# A minibinder against the LprI domain of Vitreoscilla

The target was a Vitreoscilla protein containing a lysozyme inhibitor LprI N-terminal domain, and the sequence used may cover only one domain. The site was mostly helical, taking in a stretch from Glu26 to Phe37, the area around Tyr99 and His103, and residues from Leu113 to His134.

Target sequence: MKQILAAGVLMVATAFAQAQNYNNGEDLSRFVTSEAFGKMSAAELKPIQKKVQAHLDKCVAATVKHLQQDSKSHGVTAAMVQKHYQVWVPYYKTGCEIYAAEHEEEAQSRANLQMRCEVFSQSSFYSNLLAYQHKPLESCQ

Starting 90-residue minibinder: SKEEKLIKLEAAVRLIFNGLKLIYFDFQNGKIKDEEEAIEKVKRALASLPEEERKYFEEIIEEKRELGITPEAIYEIYDEMLKKVKEKYS

Predicted structure:
């Protein structure tokens, strides 16, 4: 599994980037808990982070629209979710900056850890969307 | 109703699963040092559940602790929790 690991990492990263056009939060969850993810660089992760952020923006917009149309929400309003997301985006980015700095690694290693933390945080947000609505979009699960 | 409770508990299980993944990520990066610390954090994440659900979720976590802090443990705990909720409220 030696040199195959390097090829496997490239295959996983490529497959994930392609799968973002067809995937859901569950596939991202499996990616961020994989051994391959734990070895990825900031350069490899940056395009993934941007793609996932755009997808989360769409999922949150859909959740907000659903809550505006569903008067039976459990006290959670569209305004609450929108505000939470707006605060959460800078929160996870600055949180990941702190997380990476705490390990006090060489500049490249710190950048890599920060980006892994950011993609991991994005993966976690999909679970929050399920908590806010009864019928999430399939791709946002 | 049963359907509403099922939806809420399934959402709760997904949030717990999110916490398990965070514990694994922290463990890989040295923020969590051992299984005892990991289990304490998991049990704190369960504190918001009604007592009945909290207790049987805690039982599932204790049953799976022999697997260690691994992706396998996280997904087995998640699957067992979902199964239990569906058995009770489907």
């Amino acid at each position: 599994m030696k040199q195959i690991l390097a090829a496997g990492v490239l295959m996983v990263a490529t497959a994930f980037a392609q799968a973002q056009n067809y995937n859901n939060g569950e596939d991202l969850s499996r990616f961020v808990t994989s051994e391959a993810f734990g070895k990825m660089s900031a350069a490899e992760l940056k395009p993934i982070q941007k793609k996932v952020q755009a997808h989360l923006d769409k999922c949150v917009a859909a959740t907000v629209k659903h809550l505006q149309q569903d008067s039976k929400s459990h006290g959670v309003t569209a305004a609450m979710v929108q505000k939470h997301y707006q605060v959460w985006v800078p929160y996870y980015k600055t949180g990941c900056e702190i997380y990476a700095a705490e390990h006090e690694e060489e500049a490249q290693s710190r950048a890599n850890l920060q980006m892994r933390c950011e993609v991991f945080s994005q993966s976690s947000f999909y679970s929050n969307l399920l908590a806010y609505q009864h019928k999430p979009l399939e791709s946002c699960q | 109703s049963k359907e509403e409770k099922l939806i809420k508990l399934e959402a709760a299980v997904r949030l717990i699963f999110n916490g398990l993944k965070l514990i694994y990520f922290d463990f890989q990066n040295g923020k969590i040092k051992d299984e005892e610390e990991a289990i304490e954090k998991v049990k704190r994440a369960l504190a918001s559940l009604p007592e009945e659900e909290r207790k049987y979720f805690e039982e599932i976590i204790e049953e799976k602790r022999e697997l260690g802090i691994t992706p396998e443990a996280i997904y087995e705990i998640y699957d067992e929790m979902l199964k239990k909720v569906k058995e009770k409220y489907s």

Every structure and effect on binding described here came from computation, not experiment. Each trial changed the parent sequence, meaning the best design up to that point.

## The face of helix 1

The first trial, Asn18→Tyr, gave a variant predicted to bind worse than the parent sequence. The binder's Asn18 had hydrogen-bonded to the target's Ser124, including its backbone, and rested against Ser127. The variant could not be placed reliably, perhaps because a large ring suited this serine patch less well than a compact amide.

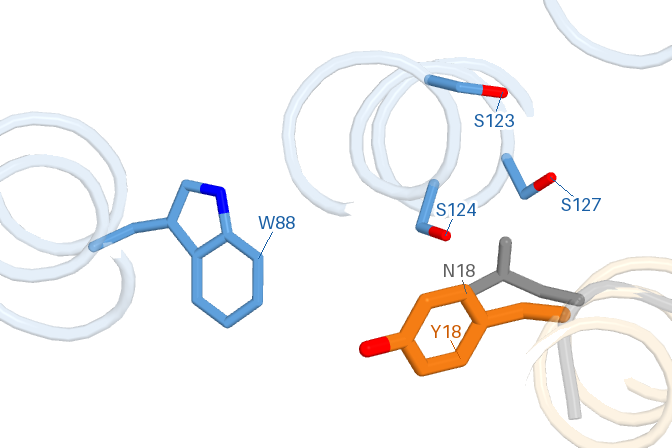
Asn18→Tyr near the target's Ser124 and Ser127, with the old side chain gray, the new one orange and target residues blue. Dashes in these pictures mark polar contacts in a single prediction; the description keeps to bonds found in a majority of the models.

Per the model, Phe25→Asp probably lowered affinity sharply. The binder's Phe25 had nestled among the target's Tyr99, Arg116, Cys117 and Phe120, and no dependable arrangement emerged without it. Aspartate likely removed a hydrophobic anchor and put a charge in largely nonpolar surroundings.

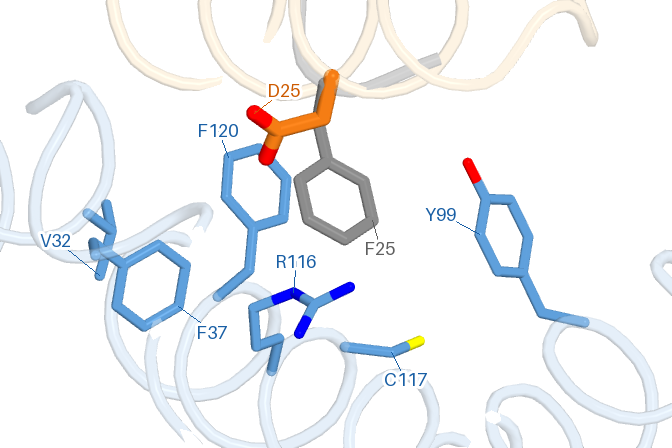
Phe25→Asp laid onto the earlier pose, among the target's Tyr99, Arg116, Cys117 and Phe120.

Under Asp26→Trp, predicted affinity went down. The binder's Asp26 had formed a hydrogen bond with the target's Tyr99. The new pose was uncertain, but an indole would be a bulky and poor stand-in for a carboxylate acceptor.

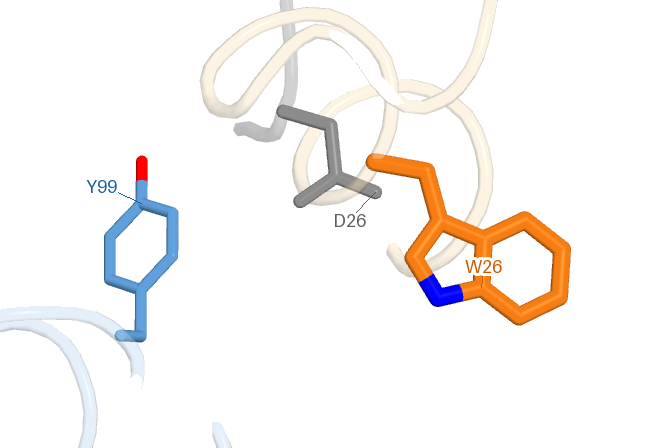
Asp26→Trp beside the target's Tyr99.

What Asn29→Asp did, basically, was greatly reduce modelled binding. The binder's Asn29 had packed against the target's Tyr99 and hydrogen-bonded to it, while its backbone bonded to His103. The variant found no settled position. Since the two side chains are similar in shape, the added charge or lost donor was the likely cause.

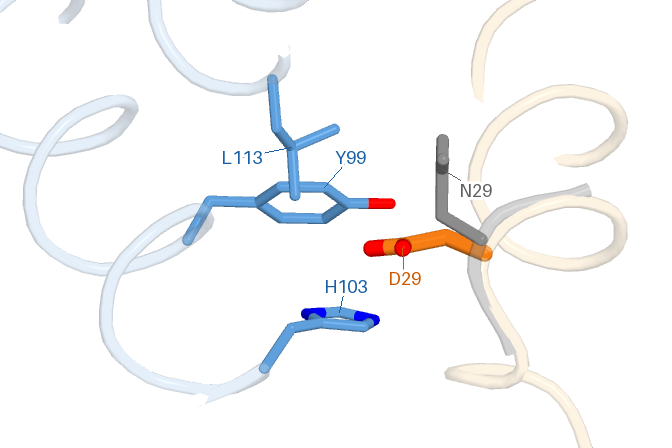
Asn29→Asp laid onto the earlier pose, near the target's Tyr99, His103 and Leu113.

## The start of helix 1 and the flank on helix 4

Against the parent sequence, Lys8→Asn was predicted to leave binding about the same. Neither side chain made lasting contact with the target. The binder's Asn29 newly touched the target's Leu113, but the substitution was not kept.

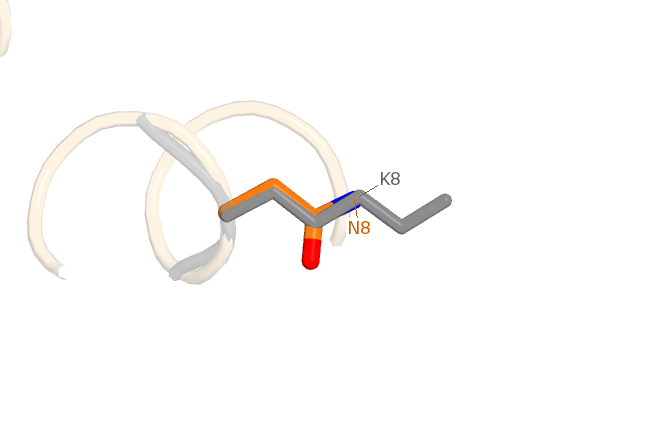
Lys8→Asn with the old binder laid onto the new pose and no target residue close enough to draw.

The Tyr75→Glu variant was a worse predicted binder than the parent sequence. On helix 4, Tyr75 had lain against the target's Arg30 and hydrogen-bonded to its backbone and to Ser29. Glutamate might have paired with that arginine, yet no trustworthy pose appeared, suggesting that the ring mattered more than a complementary charge.

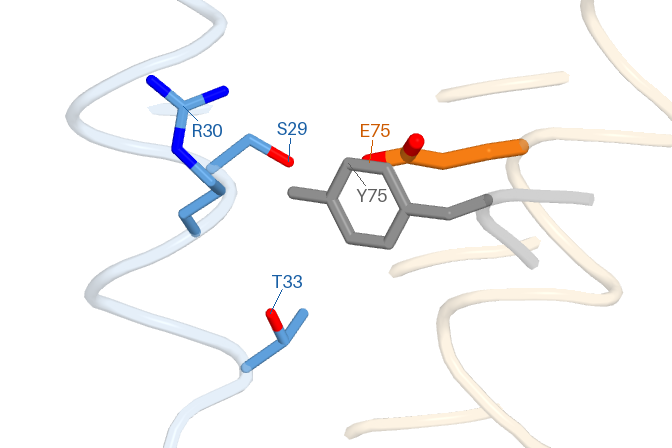
Tyr75→Glu near the target's Ser29, Arg30 and Thr33.

According to the model, Tyr75→Trp probably boosted affinity greatly. Tryptophan gave up tyrosine's hydrogen bonds, but spread across the target's Glu26, Ser29 and Arg30 and formed a new one with Thr33. Its broader ring plausibly covered this surface better. Elsewhere, the binder's Lys21 gained a hydrogen bond to the target's Ser123, while Asn18 stopped packing against Ser127. This variant became the parent sequence.

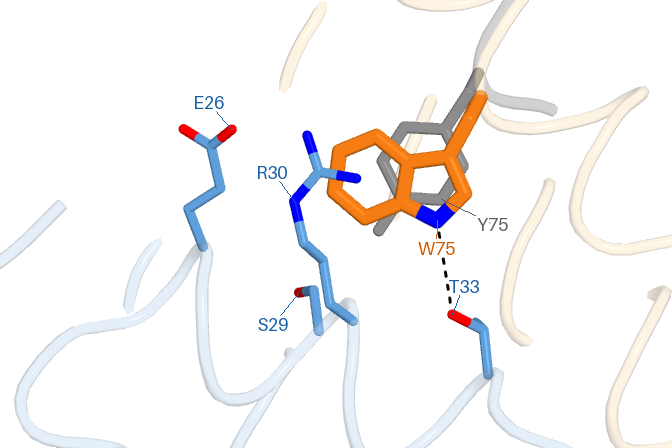
Tyr75→Trp alongside the target's Glu26, Ser29, Arg30 and Thr33.

## Across the binding face

With Arg14→Tyr, expected affinity held roughly steady. Both side chains leaned on the target's Leu130. The binder's Asn18 and Lys21 picked up hydrogen bonds around the target's Ser123, Ser127 and Asn128, but these brought no clear benefit, and Arg14 stayed.

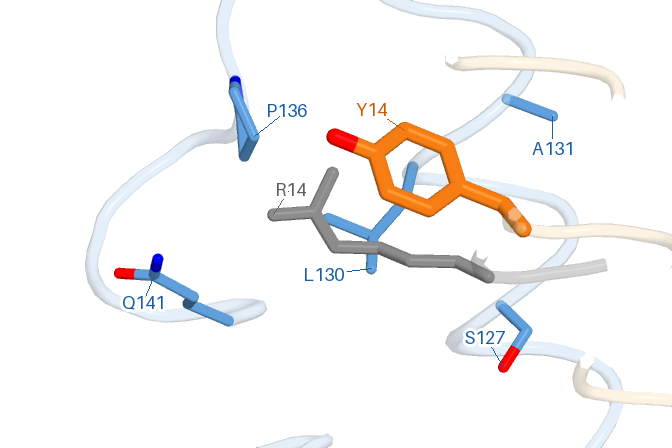
Arg14→Tyr near the target's Ser127, Leu130 and Ala131.

The effect of Asn18→Lys + Tyr24→Phe + Asn29→Ser + Lys31→Leu was a large reduction in computed binding. In the parent sequence, these positions had met the target's Ser124 and Ser127, Thr33, Tyr99, and Glu102 and His103, respectively. Leucine could not keep Lys31's salt bridge to Glu102, but with several polar groups changed and the pose unresolved, no single substitution could be blamed.

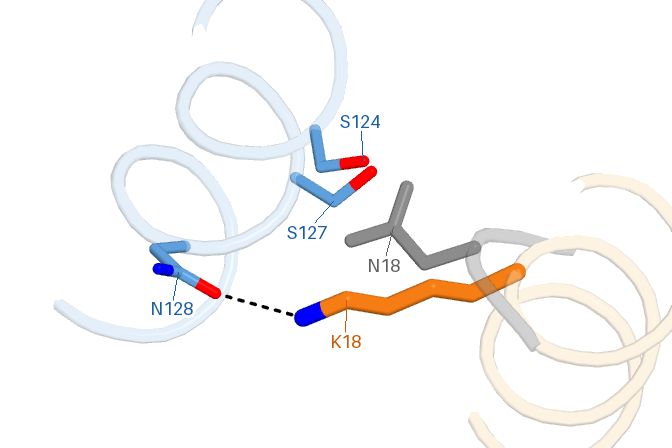
Asn18→Lys, one of this trial's substitutions, near the target's Ser124, Ser127 and Asn128.

Relative to the parent sequence, Lys21→Ser was predicted to make a far poorer binder. Lys21 had stretched along the target's Thr33 and Phe120 and hydrogen-bonded to Ser29 and Ser123, linking two segments of the site. The variant's placement was unclear, and serine was presumably too short to span that gap.

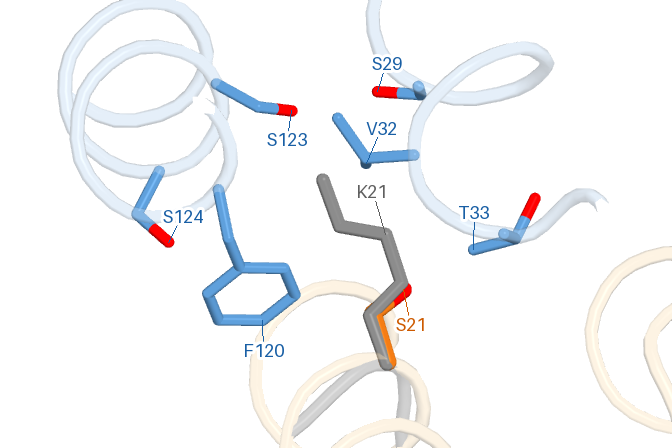
Lys21→Ser among the target's Ser29, Thr33, Phe120 and Ser123.

The Trp75→Asp variant was a far worse binder in the prediction, and it could not be docked with any certainty. It removed the indole that had covered the target's Glu26, Ser29 and Arg30 and bonded to Thr33. As with glutamate, an acidic side chain seemed unable to replace an aromatic one here.

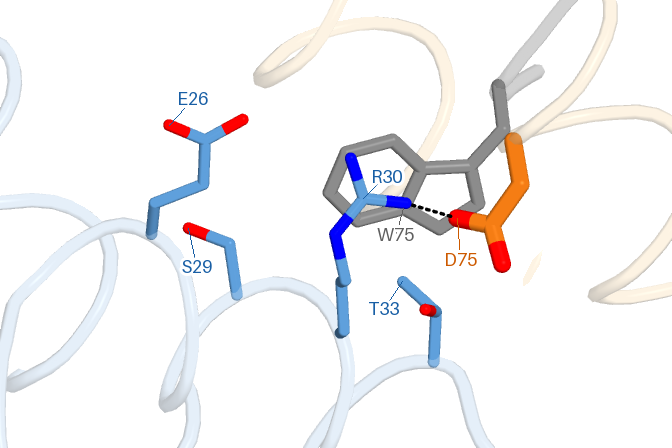
Trp75→Asp near the target's Glu26, Ser29, Arg30 and Thr33.

By the model's estimate, Leu22→Arg probably raised affinity. Both residues packed against the target's Phe120, so the contacts did not explain the gain. Arginine can lay its positive charge against an aromatic ring, though that remained only a possibility here. Arg22 was carried forward.

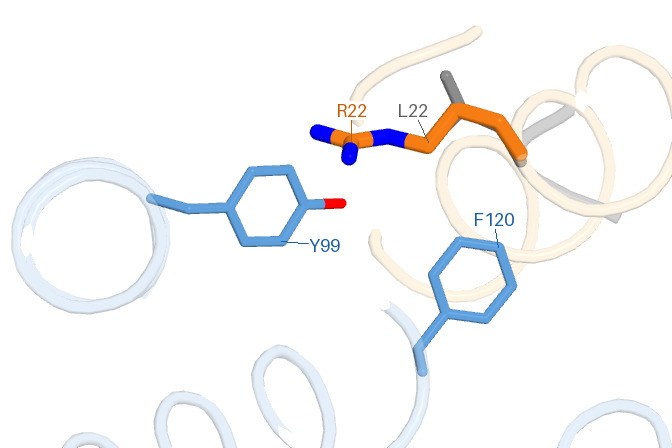
Leu22→Arg beside the target's Tyr99 and Phe120.

## Helix 2 and the length of helix 1

Under Ala45→Leu, predicted affinity stayed about level. Neither side chain at this helix 2 position engaged the target consistently, and the parent sequence was unchanged.

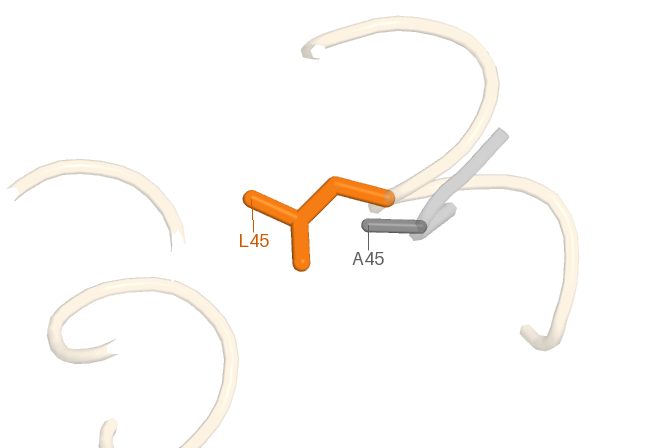
Ala45→Leu, with no target residue close enough to draw.

What Arg14→Tyr + Phe17→Ile + Arg44→Lys + Ala45→Leu did was boost modelled binding, and all four were kept. Tyr14 still lay on the target's Leu130, Ile17 gave up Phe17's contact with Ser29, and positions 44 and 45 remained off the interface. On helix 4, Tyr78 gained packing and a hydrogen bond with the target's Glu26, and Asp79 formed a salt bridge with Arg30. Meanwhile, the binder's Trp75 lost touch with Glu26, as did its Ala11 with the target's Ala131.

A small repositioning of helix 4 may have helped. Arg14→Tyr and Ala45→Leu had each been roughly neutral alone, but the other two were never tried separately, so the credit belonged to the set.

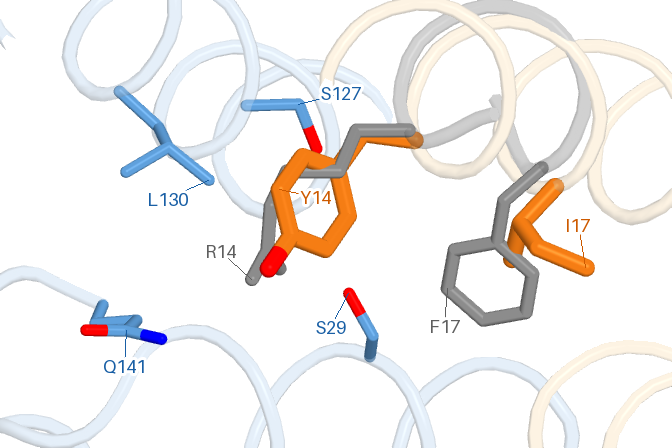
Arg14→Tyr and Phe17→Ile near the target's Ser29, Ser127 and Leu130.

Against the parent sequence, Tyr14→Glu + Asn18→Pro + Asp26→Ser + Ile74→Thr was expected to leave a far poorer binder. The original residues had contacted the target's Leu130, Ser124 and Tyr99, with Ile74 only grazing Thr33. No convincing complex formed in the model. Proline could have distorted helix 1, although its effect was not isolated.

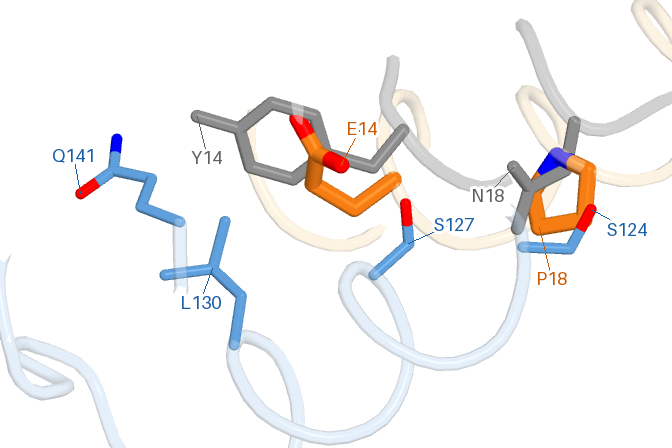
Tyr14→Glu and Asn18→Pro laid onto the earlier pose, near the target's Ser124, Ser127 and Leu130.

The Asn18→Asp + Lys21→Ala + Asp26→Ser + Lys31→Met variant was predicted to bind far worse than the parent sequence. Asp18 still hydrogen-bonded to the target's Ser124, and Met31 kept lysine's packing on Tyr99 and His103. However, Ser26 lost the bond to Tyr99, and Ala21 retained only Phe120, dropping Ser29, Thr33 and Ser123. New contacts with the target's Ala131 and Ser124 did not compensate. The loss at position 21 echoed Lys21→Ser, but any of the four substitutions could have contributed.

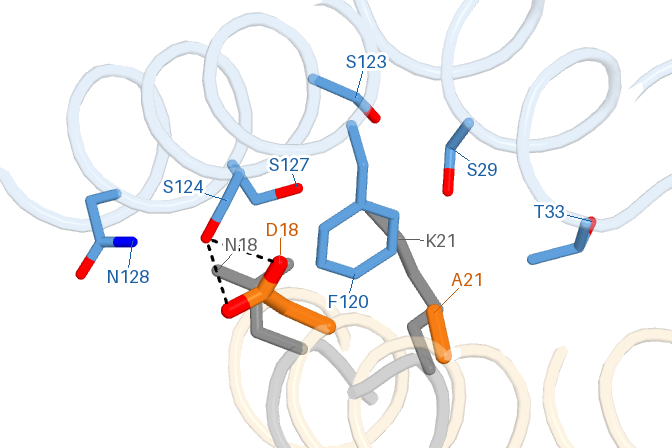
Lys21→Ala and Asn18→Asp near the target's Ser29, Thr33, Phe120, Ser123 and Ser124.

## The whole interface

The best design carried Arg14→Tyr + Phe17→Ile + Leu22→Arg + Arg44→Lys + Ala45→Leu + Tyr75→Trp. It was predicted to bind far better than the starting design, with a confidently modelled interface.

Final sequence: SKEEKLIKLEAAVYLIINGLKRIYFDFQNGKIKDEEEAIEKVKKLLASLPEEERKYFEEIIEEKRELGITPEAIWEIYDEMLKKVKEKYS

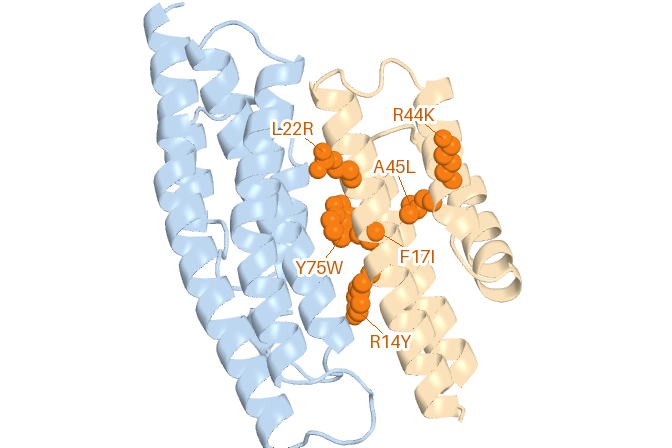
The final complex, with the target pale blue, the binder pale orange and side chains that differ from the start shown as orange spheres.

The predictions favored a binder with two aromatic anchors: Phe25 against the target's Tyr99, Arg116, Cys117 and Phe120, and Trp75 across its Ser29, Arg30 and Thr33. They also favored the long reach of Lys21 between the target's Ser29 and Ser123, and arginine over leucine at binder position 22, beside Phe120.

Compact polar residues suited the surrounding positions, with the binder's Asn18 at the target's Ser124, and its Asp26 and neutral Asn29 at Tyr99. The binder's Tyr78 and Asp79 complemented the target's Glu26 and Arg30, though neither was varied. Binder positions 8, 14 and 45 tolerated the single substitutions tried. The changes to avoid, by these predictions, were acidic residues at 25, 29 or 75, bulky rings at 18 or 26, and a short side chain at 21.